# Building a Binder Against a Bacillus DUF2314 Protein, Mutant by Mutant

The target was a DUF2314 domain-containing protein from Bacillus, and the binder was a 75-residue minibinder. Everything that follows, structures and verdicts alike, came out of a computer model; none of it was measured at the bench.

Target sequence: MTWYLDNVYELNKEAPYTFYLPSSEVLEKLKVGDLVKLIFVSKNEEEDGFNGERMWVEIIERNEKKFVGELSNEPYRLDLKIGDKISFGMENICGARRSRVSNAGA

Starting binder sequence: GELLRKYVNGKSQISKKEFLKQVLDKFKETGSIDKAVDKAEKLFYKYADFDDKVEEEAALEKVKEDIRKILEALQ

Structure prediction before any mutation:
């Protein structure tokens, strides 16, 4: 595996003036169809030193604090594609957005 | 540390220490709390990533307030 998901709790601790977490209320209400922003970090050294990608993932399963989602945007560099399944936890979520279409149909 | 995550499609990270260093450097350079708080605002917009403008403005106001208190304590 050539990448991992970053830990947002550690980033918030290290950079509290500039890196913020979703509220507990937002996280508690996340459901299938919602979009979350995750930080994908490449394990490979890149020539220009840029090794992270912030990407949106649509939640397709939730079991308490553990999620499965589908990648919703095309990566710049990582060997991933739209629709790929991503497993993640609360500690990986740096942003959230309600889906306008799935909200109406749910 | 001072480790930054550098993102191809988002804002890089800076540590608390590096943030404060740049703000304090501006204060020492100018002798002005207002100019140093402006530097903090510039750093905030450069590095903070928000999807909600209301949350962004609330967070910025907290940062400016905290920085002003720190700088006032140094006078």
């Amino acid at each position: 595996m050539t990448w991992y998901l970053d830990n947002v709790y550690e980033l918030n601790k290290e950079a509290p003036y500039t890196f913020y977490l979703p509220s507990s209320e937002v996280l508690e209400k996340l459901k299938v169809g919602d979009l979350v922003k995750l930080i994908f970090v490449s394990k490979n050294e890149e020539e220009d030193g840029f090794n992270g990608e912030r990407m949106w993932v649509e939640i397709i399963e939730r079991n308490e604090k553990k999620f499965v989602g589908e990648l919703s945007n095309e990566p710049y560099r990582l060997d991933l594609k739209i629709g790929d399944k991503i497993s993640f936890g609360m500690e990986n979520i740096c942003g959230a957005r309600r889906s306008r279409v799935s909200n109406a149909g749910a | 540390g001072e480790l930054l995550r550098k993102y191809v499609n988002g804002k890089s990270q800076i540590s608390k220490k590096e943030f404060l260093k740049q703000v304090l450097d501006k204060f020492k350079e100018t002798g002005s709390i207002d100019k140093a708080v402006d530097k903090a605002e510039k750093l905030f917009y450069k590095y903070a990533d928000f999807d909600d403008k209301v949350e962004e403005e609330a967070a910025l106001e907290k940062v400016k307030e905290d920085i002003r208190k720190i700088l006032e304590a140094l006078q």

In the starting model, the binder's first loop ran beside the target's strand residues Gly52 to Arg54. Backbone hydrogen bonds from binder residues Lys6, Val8 and Lys11 helped hold it there, and binder Arg5 reached the target's Tyr4 and Asp6. The three helices gathered around a target loop rich in aromatic residues: binder Lys16, Phe19, Leu20 and Val63 lay against the target's Tyr17, while Phe44 and Ala59 met its Tyr20. At the far side, binder Asp49 and Asp51 formed salt bridges with the target's Lys37. This design was the first reference.

## Mutant 1: Arg5, Asn9, Lys16 and Asp51

This mutant had asparagine in place of Arg5, threonine in place of Asn9, leucine in place of Lys16 and methionine in place of Asp51. Arg5 bonded to the target's Tyr4 and Asp6, Asn9 to the backbone of its Arg54. Lys16, at the start of helix 1, lay on the target's Pro16 and Tyr17; Asp51 paired with its Lys37 and touched Trp56.

Should the binder carry these four substitutions, its affinity for the target is predicted to fall, and by a wide margin. The reference stayed. The model could no longer place the complex with confidence, so there were no new contacts to read. Two substitutions removed charges that had formed salt bridges, which may have contributed, but the four cannot be separated.

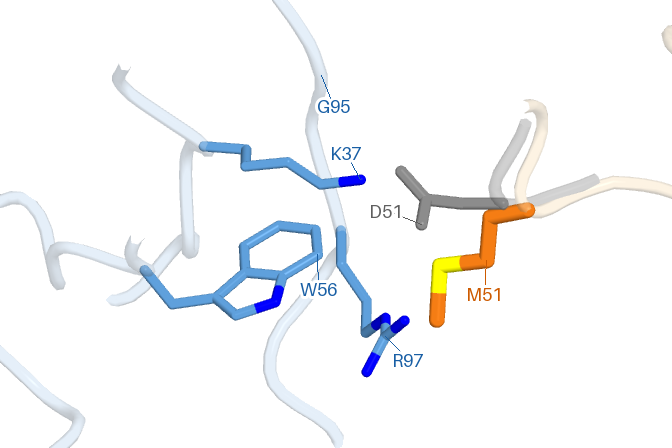
Methionine in place of Asp51 (orange, old side chain gray), laid onto the earlier pose near the target's Lys37 and Trp56 (blue). Each close-up shows one of several predicted models, with close polar atoms joined by dashes; the description keeps to bonds found in a majority of the models.

## Mutant 2: Val8, Gly10, Phe19 and Asp49

Here tryptophan stood in place of Val8, tyrosine in place of Gly10, isoleucine in place of Phe19 and tyrosine in place of Asp49. Val8 sat in the loop against the target's Phe50, Glu53, Tyr76 and Arg77. Gly10 had no steady contact. Phe19, in helix 1, covered the target's Tyr17 and Thr18, and Asp49 paired with its Lys37 and Arg54.

This combination likely disfavors complex formation, strongly so in the model's view, and the reference was kept. Again no trustworthy arrangement emerged. Losing the negative charge at position 49, opposite two positive target residues, is one plausible cause among four.

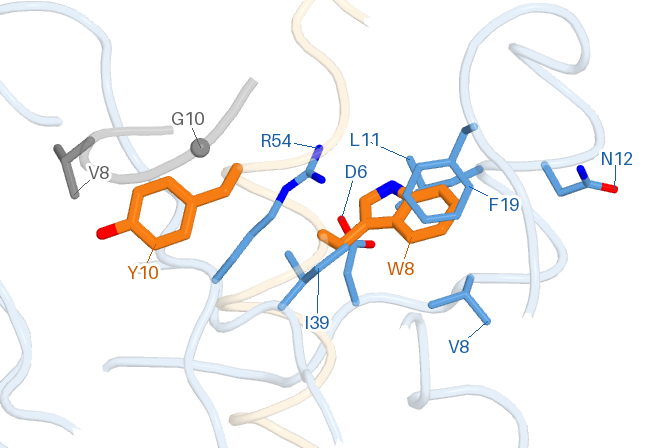
Tryptophan in place of Val8 and tyrosine in place of Gly10, laid onto the earlier pose near the target's Ile39 and Arg54.

## Mutant 3: Lys6, Val8, Ser15 and Ala48

The substitutions were glutamate in place of Lys6, tyrosine in place of Val8, aspartate in place of Ser15 and glycine in place of Ala48. Lys6 lay on the target's Gly49 and Phe50, and Val8 filled the same spot as before. Ser15 only grazed the target's Glu14 and Ala15, while Ala48 touched its Thr18.

Together, these changes are predicted to be highly unfavorable for binding. The reference did not change. The binding pose was lost from the model's confident range. Aspartate at position 15 would bring a negative charge near the target's Glu14, a possible source of repulsion, though the group hides its share.

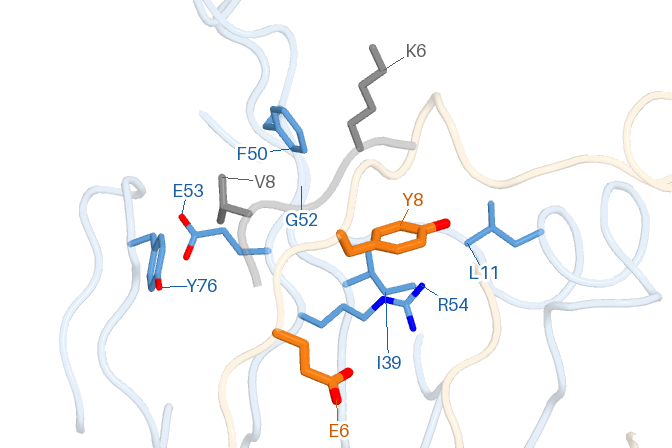
Tyrosine in place of Val8 and glutamate in place of Lys6, laid onto the earlier pose near the target's Phe50, Glu53 and Tyr76.

## Mutant 4: Tyr7, Ile14, Asp49 and Asp51

This mutant carried valine in place of Tyr7, serine in place of Ile14, glutamate in place of Asp49 and isoleucine in place of Asp51. Tyr7 spread over the target's Ile39, Gly52 and Arg54, and Ile14 made slight contact with Ala15 and Thr18. The two aspartates held the target's Lys37, with Asp49 also reaching Arg54.

If the binder undergoes these substitutions, its complex with the target is expected to form far less readily. The reference remained in place. The model offered no dependable pose. Valine is much smaller than tyrosine, and isoleucine cannot replace a charge; either loss might matter, and neither was isolated.

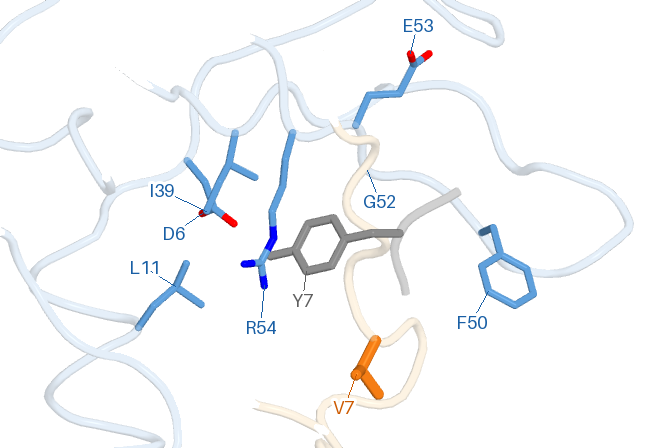
Valine in place of Tyr7, laid onto the earlier pose near the target's Ile39, Gly52 and Arg54.

## Mutant 5: Lys16

A single substitution came next: arginine in place of Lys16. The lysine's backbone bonded to the backbone of the target's Glu14, and the residue lay on Pro16 and Tyr17.

The arginine variant is thought to leave this binder about as able to bind the target, and the reference was retained. Arginine kept every one of those contacts. It is also long and positively charged, which probably explains the even result.

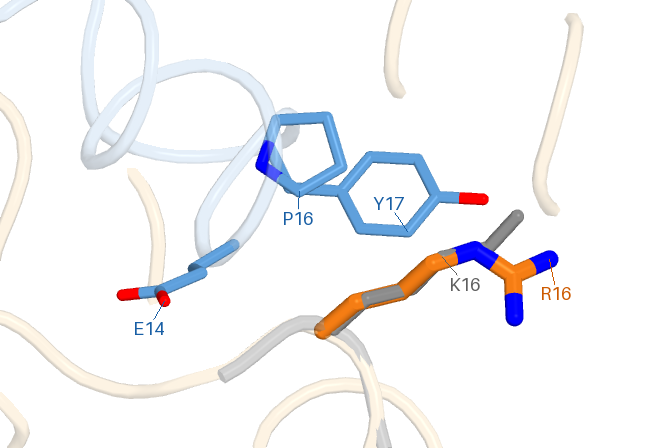
Arginine in place of Lys16, with the target's Glu14, Pro16 and Tyr17.

## Mutant 6: Phe44

This mutant had aspartate in place of Phe44. The phenylalanine, in helix 2, sat against the target's Tyr20.

The model suggests that this substitution leaves affinity for the target much lower than before. The reference stood. No reliable pose remained. A small, charged side chain is a poor replacement for an aromatic one beside a tyrosine, and that is the likely reason.

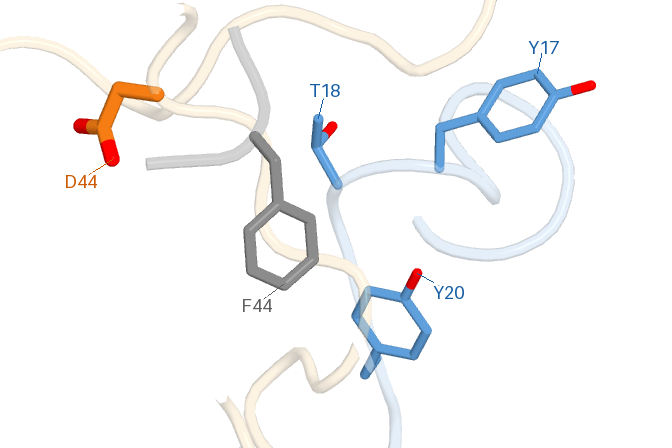
Aspartate in place of Phe44, laid onto the earlier pose near the target's Tyr17, Thr18 and Tyr20.

## Mutant 7: Lys16 again

Valine now took the place of Lys16, the residue at the target's Glu14, Pro16 and Tyr17.

Should the binder carry valine here, its affinity for the target is predicted to fall sharply. The reference was unchanged. The modelled complex lost its definition. Valine is short and uncharged where arginine was long and positive, so the site appears to favor length, positive charge, or both.

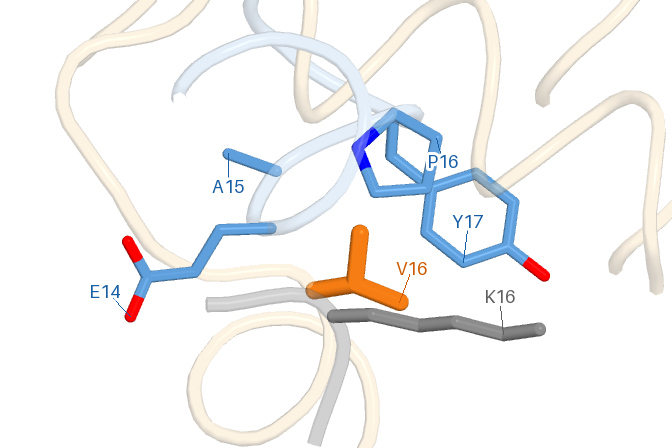
Valine in place of Lys16, laid onto the earlier pose near the target's Glu14, Pro16 and Tyr17.

## Mutant 8: Lys11, Phe19, Leu20 and Val63

The four substitutions were glutamate in place of Lys11, isoleucine in place of Phe19, glutamine in place of Leu20 and tyrosine in place of Val63. Lys11 used its backbone to bond with the target's Arg54. Phe19, Leu20 and Val63 all met its Tyr17, and Phe19 also touched Thr18.

This set likely disfavors complex formation, again by a large predicted margin, so the reference was not replaced. The model had no firm arrangement to show. Three substitutions altered the nonpolar surface around Tyr17, glutamine making it more polar; that may be the weakness, but no single change can be blamed.

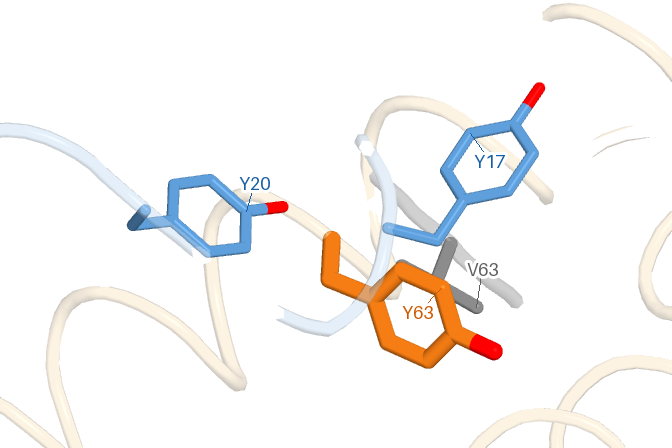
Tyrosine in place of Val63, near the target's Tyr17 and Tyr20.

## Mutant 9: Val8

Lysine replaced Val8, which had rested on the target's Phe50, Glu53, Tyr76 and Arg77 and shared a backbone hydrogen bond with Gly52.

Lysine in place of Val8 is predicted to be favorable for binding, a plain gain, and this mutant became the reference. Yet Lys8 itself had no steady target contact. The whole pose shifted: binder Gly1 and Glu2 gained backbone bonds to the target's Glu74 and Arg54, while Arg5 lost its salt bridge and Lys6 two backbone bonds. These mixed changes do not clearly explain the gain.

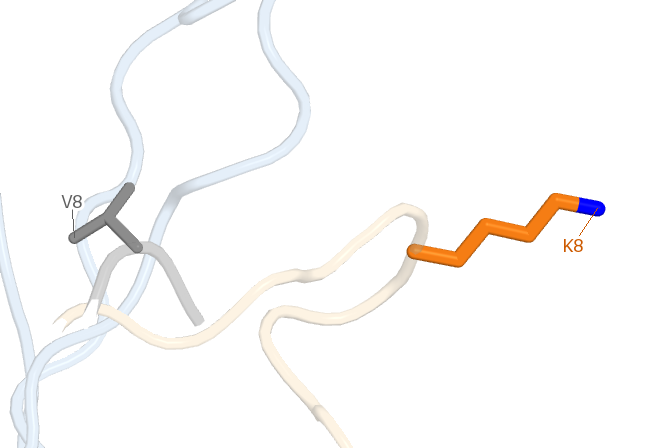
Lysine in place of Val8, with the old binder laid onto the new pose and no target residue close enough to be drawn.

## Mutant 10: Leu3, Leu4, Arg5 and Val54

On the Lys8 background, phenylalanine replaced both Leu3 and Leu4, leucine replaced Arg5 and asparagine replaced Val54. In the shifted pose, Leu3 lay on the target's Phe50, Glu53 and Tyr76, and Leu4 on Ile39 and Gly52 to Arg54. Arg5 bonded to the backbone of Asp48. Val54 touched nothing steadily.

If the binder undergoes these substitutions, its complex with the target is expected to form about as readily. The reference was kept. The pose moved again: Phe3 lost its contacts, Phe4 nearly did, and Leu5 gained a backbone bond to the target's Gly52. Several terminal backbone bonds vanished too, so the contacts do not account for the even result.

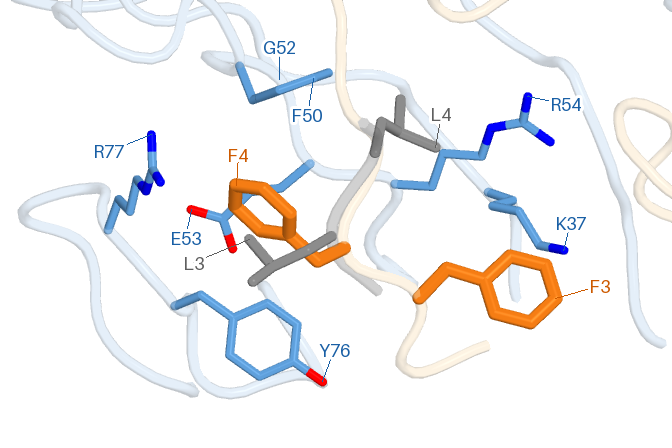
Phenylalanine in place of Leu4 and Leu3, with the old binder laid onto the new pose near the target's Phe50, Glu53 and Tyr76.

## Mutant 11: Glu2, Gln13, Lys17 and Asp66

This mutant had glycine in place of Glu2, proline in place of Gln13, glutamate in place of Lys17 and glutamate in place of Asp66. Glu2 met the target's Arg54. Gln13 touched Ala15 and Phe19 and bonded to Thr18. Lys17 had no steady contact, and Asp66, in helix 3, lay against Tyr17.

The four-substitution variant is thought to leave this binder better able to bind the target, and all four were carried into the new reference. The pose shifted once more. Pro13 rested on the target's Thr18 and Phe19, Glu66 added a hydrogen bond to Tyr17, and Arg5 regained its bond to Tyr4. The longer acid at position 66 may have helped, but the gain belongs to the group.

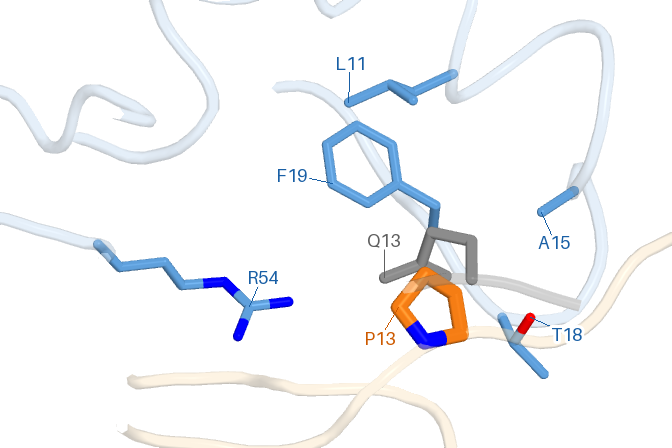
Proline in place of Gln13, near the target's Ala15, Thr18 and Phe19.

## Mutant 12: Gly1, Ser15, Ala48 and Ile67

The substitutions were serine in place of Gly1, alanine in place of Ser15, lysine in place of Ala48 and valine in place of Ile67. Gly1 and Ser15 made only light contact around the target's Glu14. Ala48 touched Thr18, and Ile67, in helix 3, lay on Tyr17.

The model suggests that this set leaves affinity for the target far lower than before. The reference held. Ala15 and Lys48 kept their predecessors' contacts, but Val67 lost Tyr17, perhaps because it is smaller. That one loss hardly explains so large a drop.

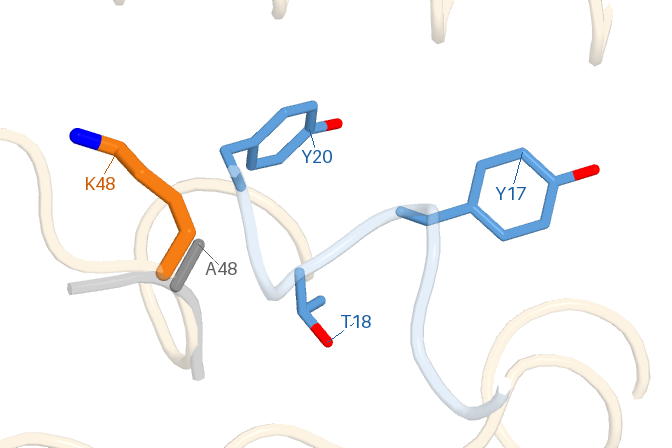
Lysine in place of Ala48, near the target's Tyr17, Thr18 and Tyr20.

## Mutant 13: Tyr47

Histidine stood in place of Tyr47, a helix 2 residue that lay on the target's Thr18.

Should the binder carry histidine here, its affinity for the target is predicted to hold steady. The reference did not move. His47 kept the contact with Thr18; it too has an aromatic ring, which may be enough at this spot.

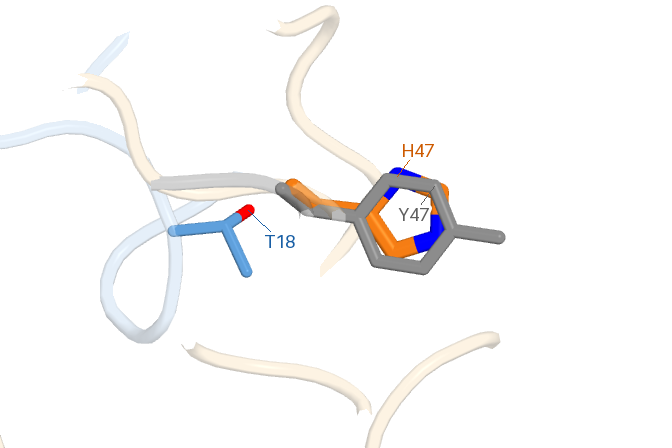
Histidine in place of Tyr47, with the target's Thr18.

## Mutant 14: Leu3, Asn9, Glu17 and Phe19

This mutant carried proline in place of Leu3, arginine in place of Asn9, proline in place of Glu17 and leucine in place of Phe19. Leu3 touched the target's Glu10, Asn9 bonded to Arg54, Glu17 grazed Glu14, and Phe19 covered Tyr17 and Thr18.

The combination likely leaves complex formation unaffected, according to the model, and the reference was retained. Arg9 formed a salt bridge with the target's Glu53 and also reached Glu74, but Pro3 lost its contact, Leu19 gave up Thr18, and Arg5 lost its bond to Tyr4. Gains and losses may have balanced.

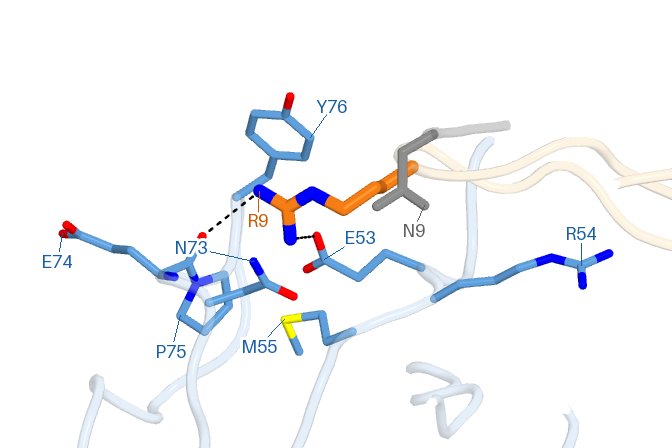
Arginine in place of Asn9, near the target's Glu53, Arg54, Glu74 and Tyr76.

## Mutant 15: Asn9, Lys11, Lys16 and Val63

Here glutamate replaced Asn9, tyrosine replaced Lys11, histidine replaced Lys16 and isoleucine replaced Val63. Asn9 and Lys11 both bonded to the target's Arg54, Lys16 sat at Glu14, Pro16 and Tyr17, and Val63 lay on Tyr17.

Taken together, these substitutions are predicted to be strongly unfavorable for binding. The reference was not displaced. Glu9 paired with Arg54, and the other three new residues kept their local contacts. Elsewhere, binder Lys8 lost its backbone bond to the target's Gly52, and Pro13 and Leu20 lost contacts. Those losses fit the direction, but do not show which substitution caused it.

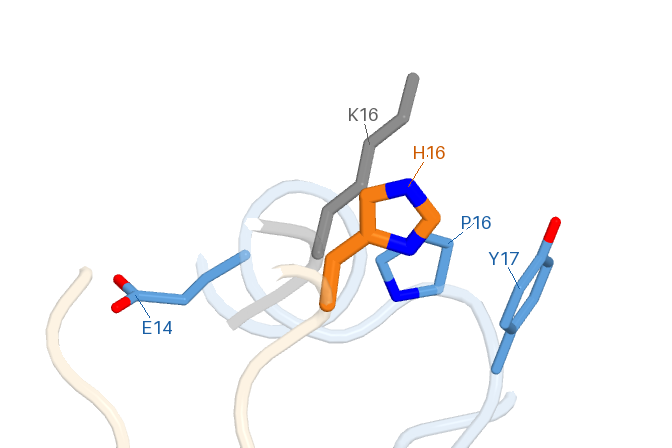
Histidine in place of Lys16, with the target's Glu14, Pro16 and Tyr17.

## Mutant 16: Lys8

Valine replaced Lys8. In this later pose, the lysine shared a backbone bond with the target's Gly52 and touched Tyr76, with its positive charge close to that of Arg77.

If the binder undergoes this substitution, its complex with the target is expected to form more readily, a plain improvement, and the mutant became the reference. Val8 kept the backbone bond and packed against Phe50, Glu53, Tyr76 and Arg77. Replacing a charge near Arg77 with a nonpolar side chain probably helped in this pose.

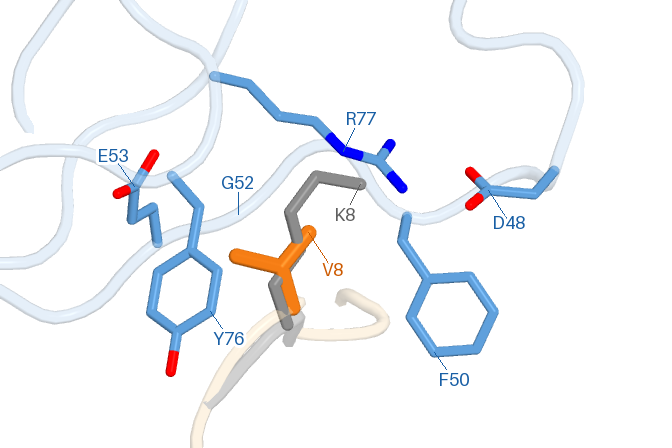
Valine in place of Lys8, near the target's Phe50, Glu53, Tyr76 and Arg77.

## Mutant 17: Glu17

Aspartate took the place of Glu17, a helix 1 residue whose negative charge lay close to that of the target's Glu14.

The aspartate variant is thought to leave this binder about as able to bind the target, so the reference stayed. The shorter Asp17 had no steady contact. Easing that closeness of like charges apparently made little difference.

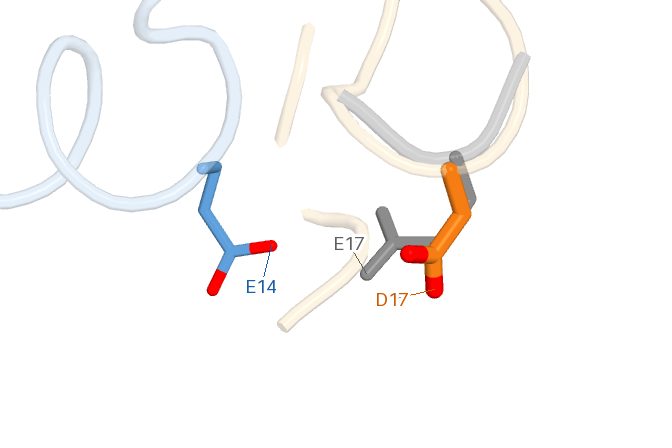
Aspartate in place of Glu17, near the target's Glu14.

## The final design and what this target wants

The mutant with Val8 restored was the overall best, and it was predicted to be far better than the starting design.

Final binder sequence: GGLLRKYVNGKSPISKEEFLKQVLDKFKETGSIDKAVDKAEKLFYKYADFDDKVEEEAALEKVKEEIRKILEALQ

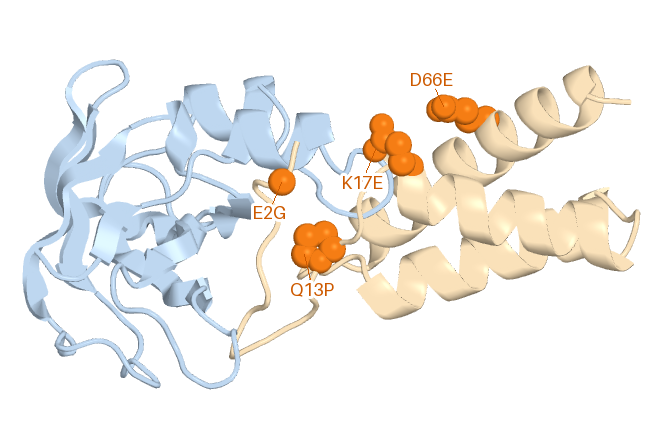
The whole final complex, with the target in pale blue, the binder in pale orange and the side chains that differ from the start as orange spheres.

With valine back at position 8, the final design differed from the start only by Gly2, Pro13, Glu17 and Glu66. Those four arrived together, so their individual worth remains unknown.

The predictions favor a binder whose first loop, from Lys6 to Lys11, bonds through its backbone to the target's Asn51 to Arg54. At position 8, a modest nonpolar side chain suited the final pose. Lysine helped in the starting background and lost to valine later, so that preference depends on the pose; the larger aromatics appeared only in failing groups.

Position 16 favors a long, positive side chain beside the target's Glu14 and Tyr17: arginine matched lysine, while valine alone was strongly disfavored. Position 44 calls for an aromatic or at least nonpolar residue against Tyr20, and aspartate should be avoided. Position 47 tolerates histidine, and position 17 accepts either acid.

Other lessons are softer. Acids at 49 and 51 suit the target's Lys37, and every group that altered them fared badly, but neither was tested alone. Nonpolar residues at 19, 20, 63 and 67 cover Tyr17; leucine at 19 was tolerated within one group, while isoleucine there appeared only in failing ones. The safest course the predictions support is to keep the loop's backbone bonds, the positive charge at 16 and the aromatic contact at 44, and to test the grouped changes one at a time.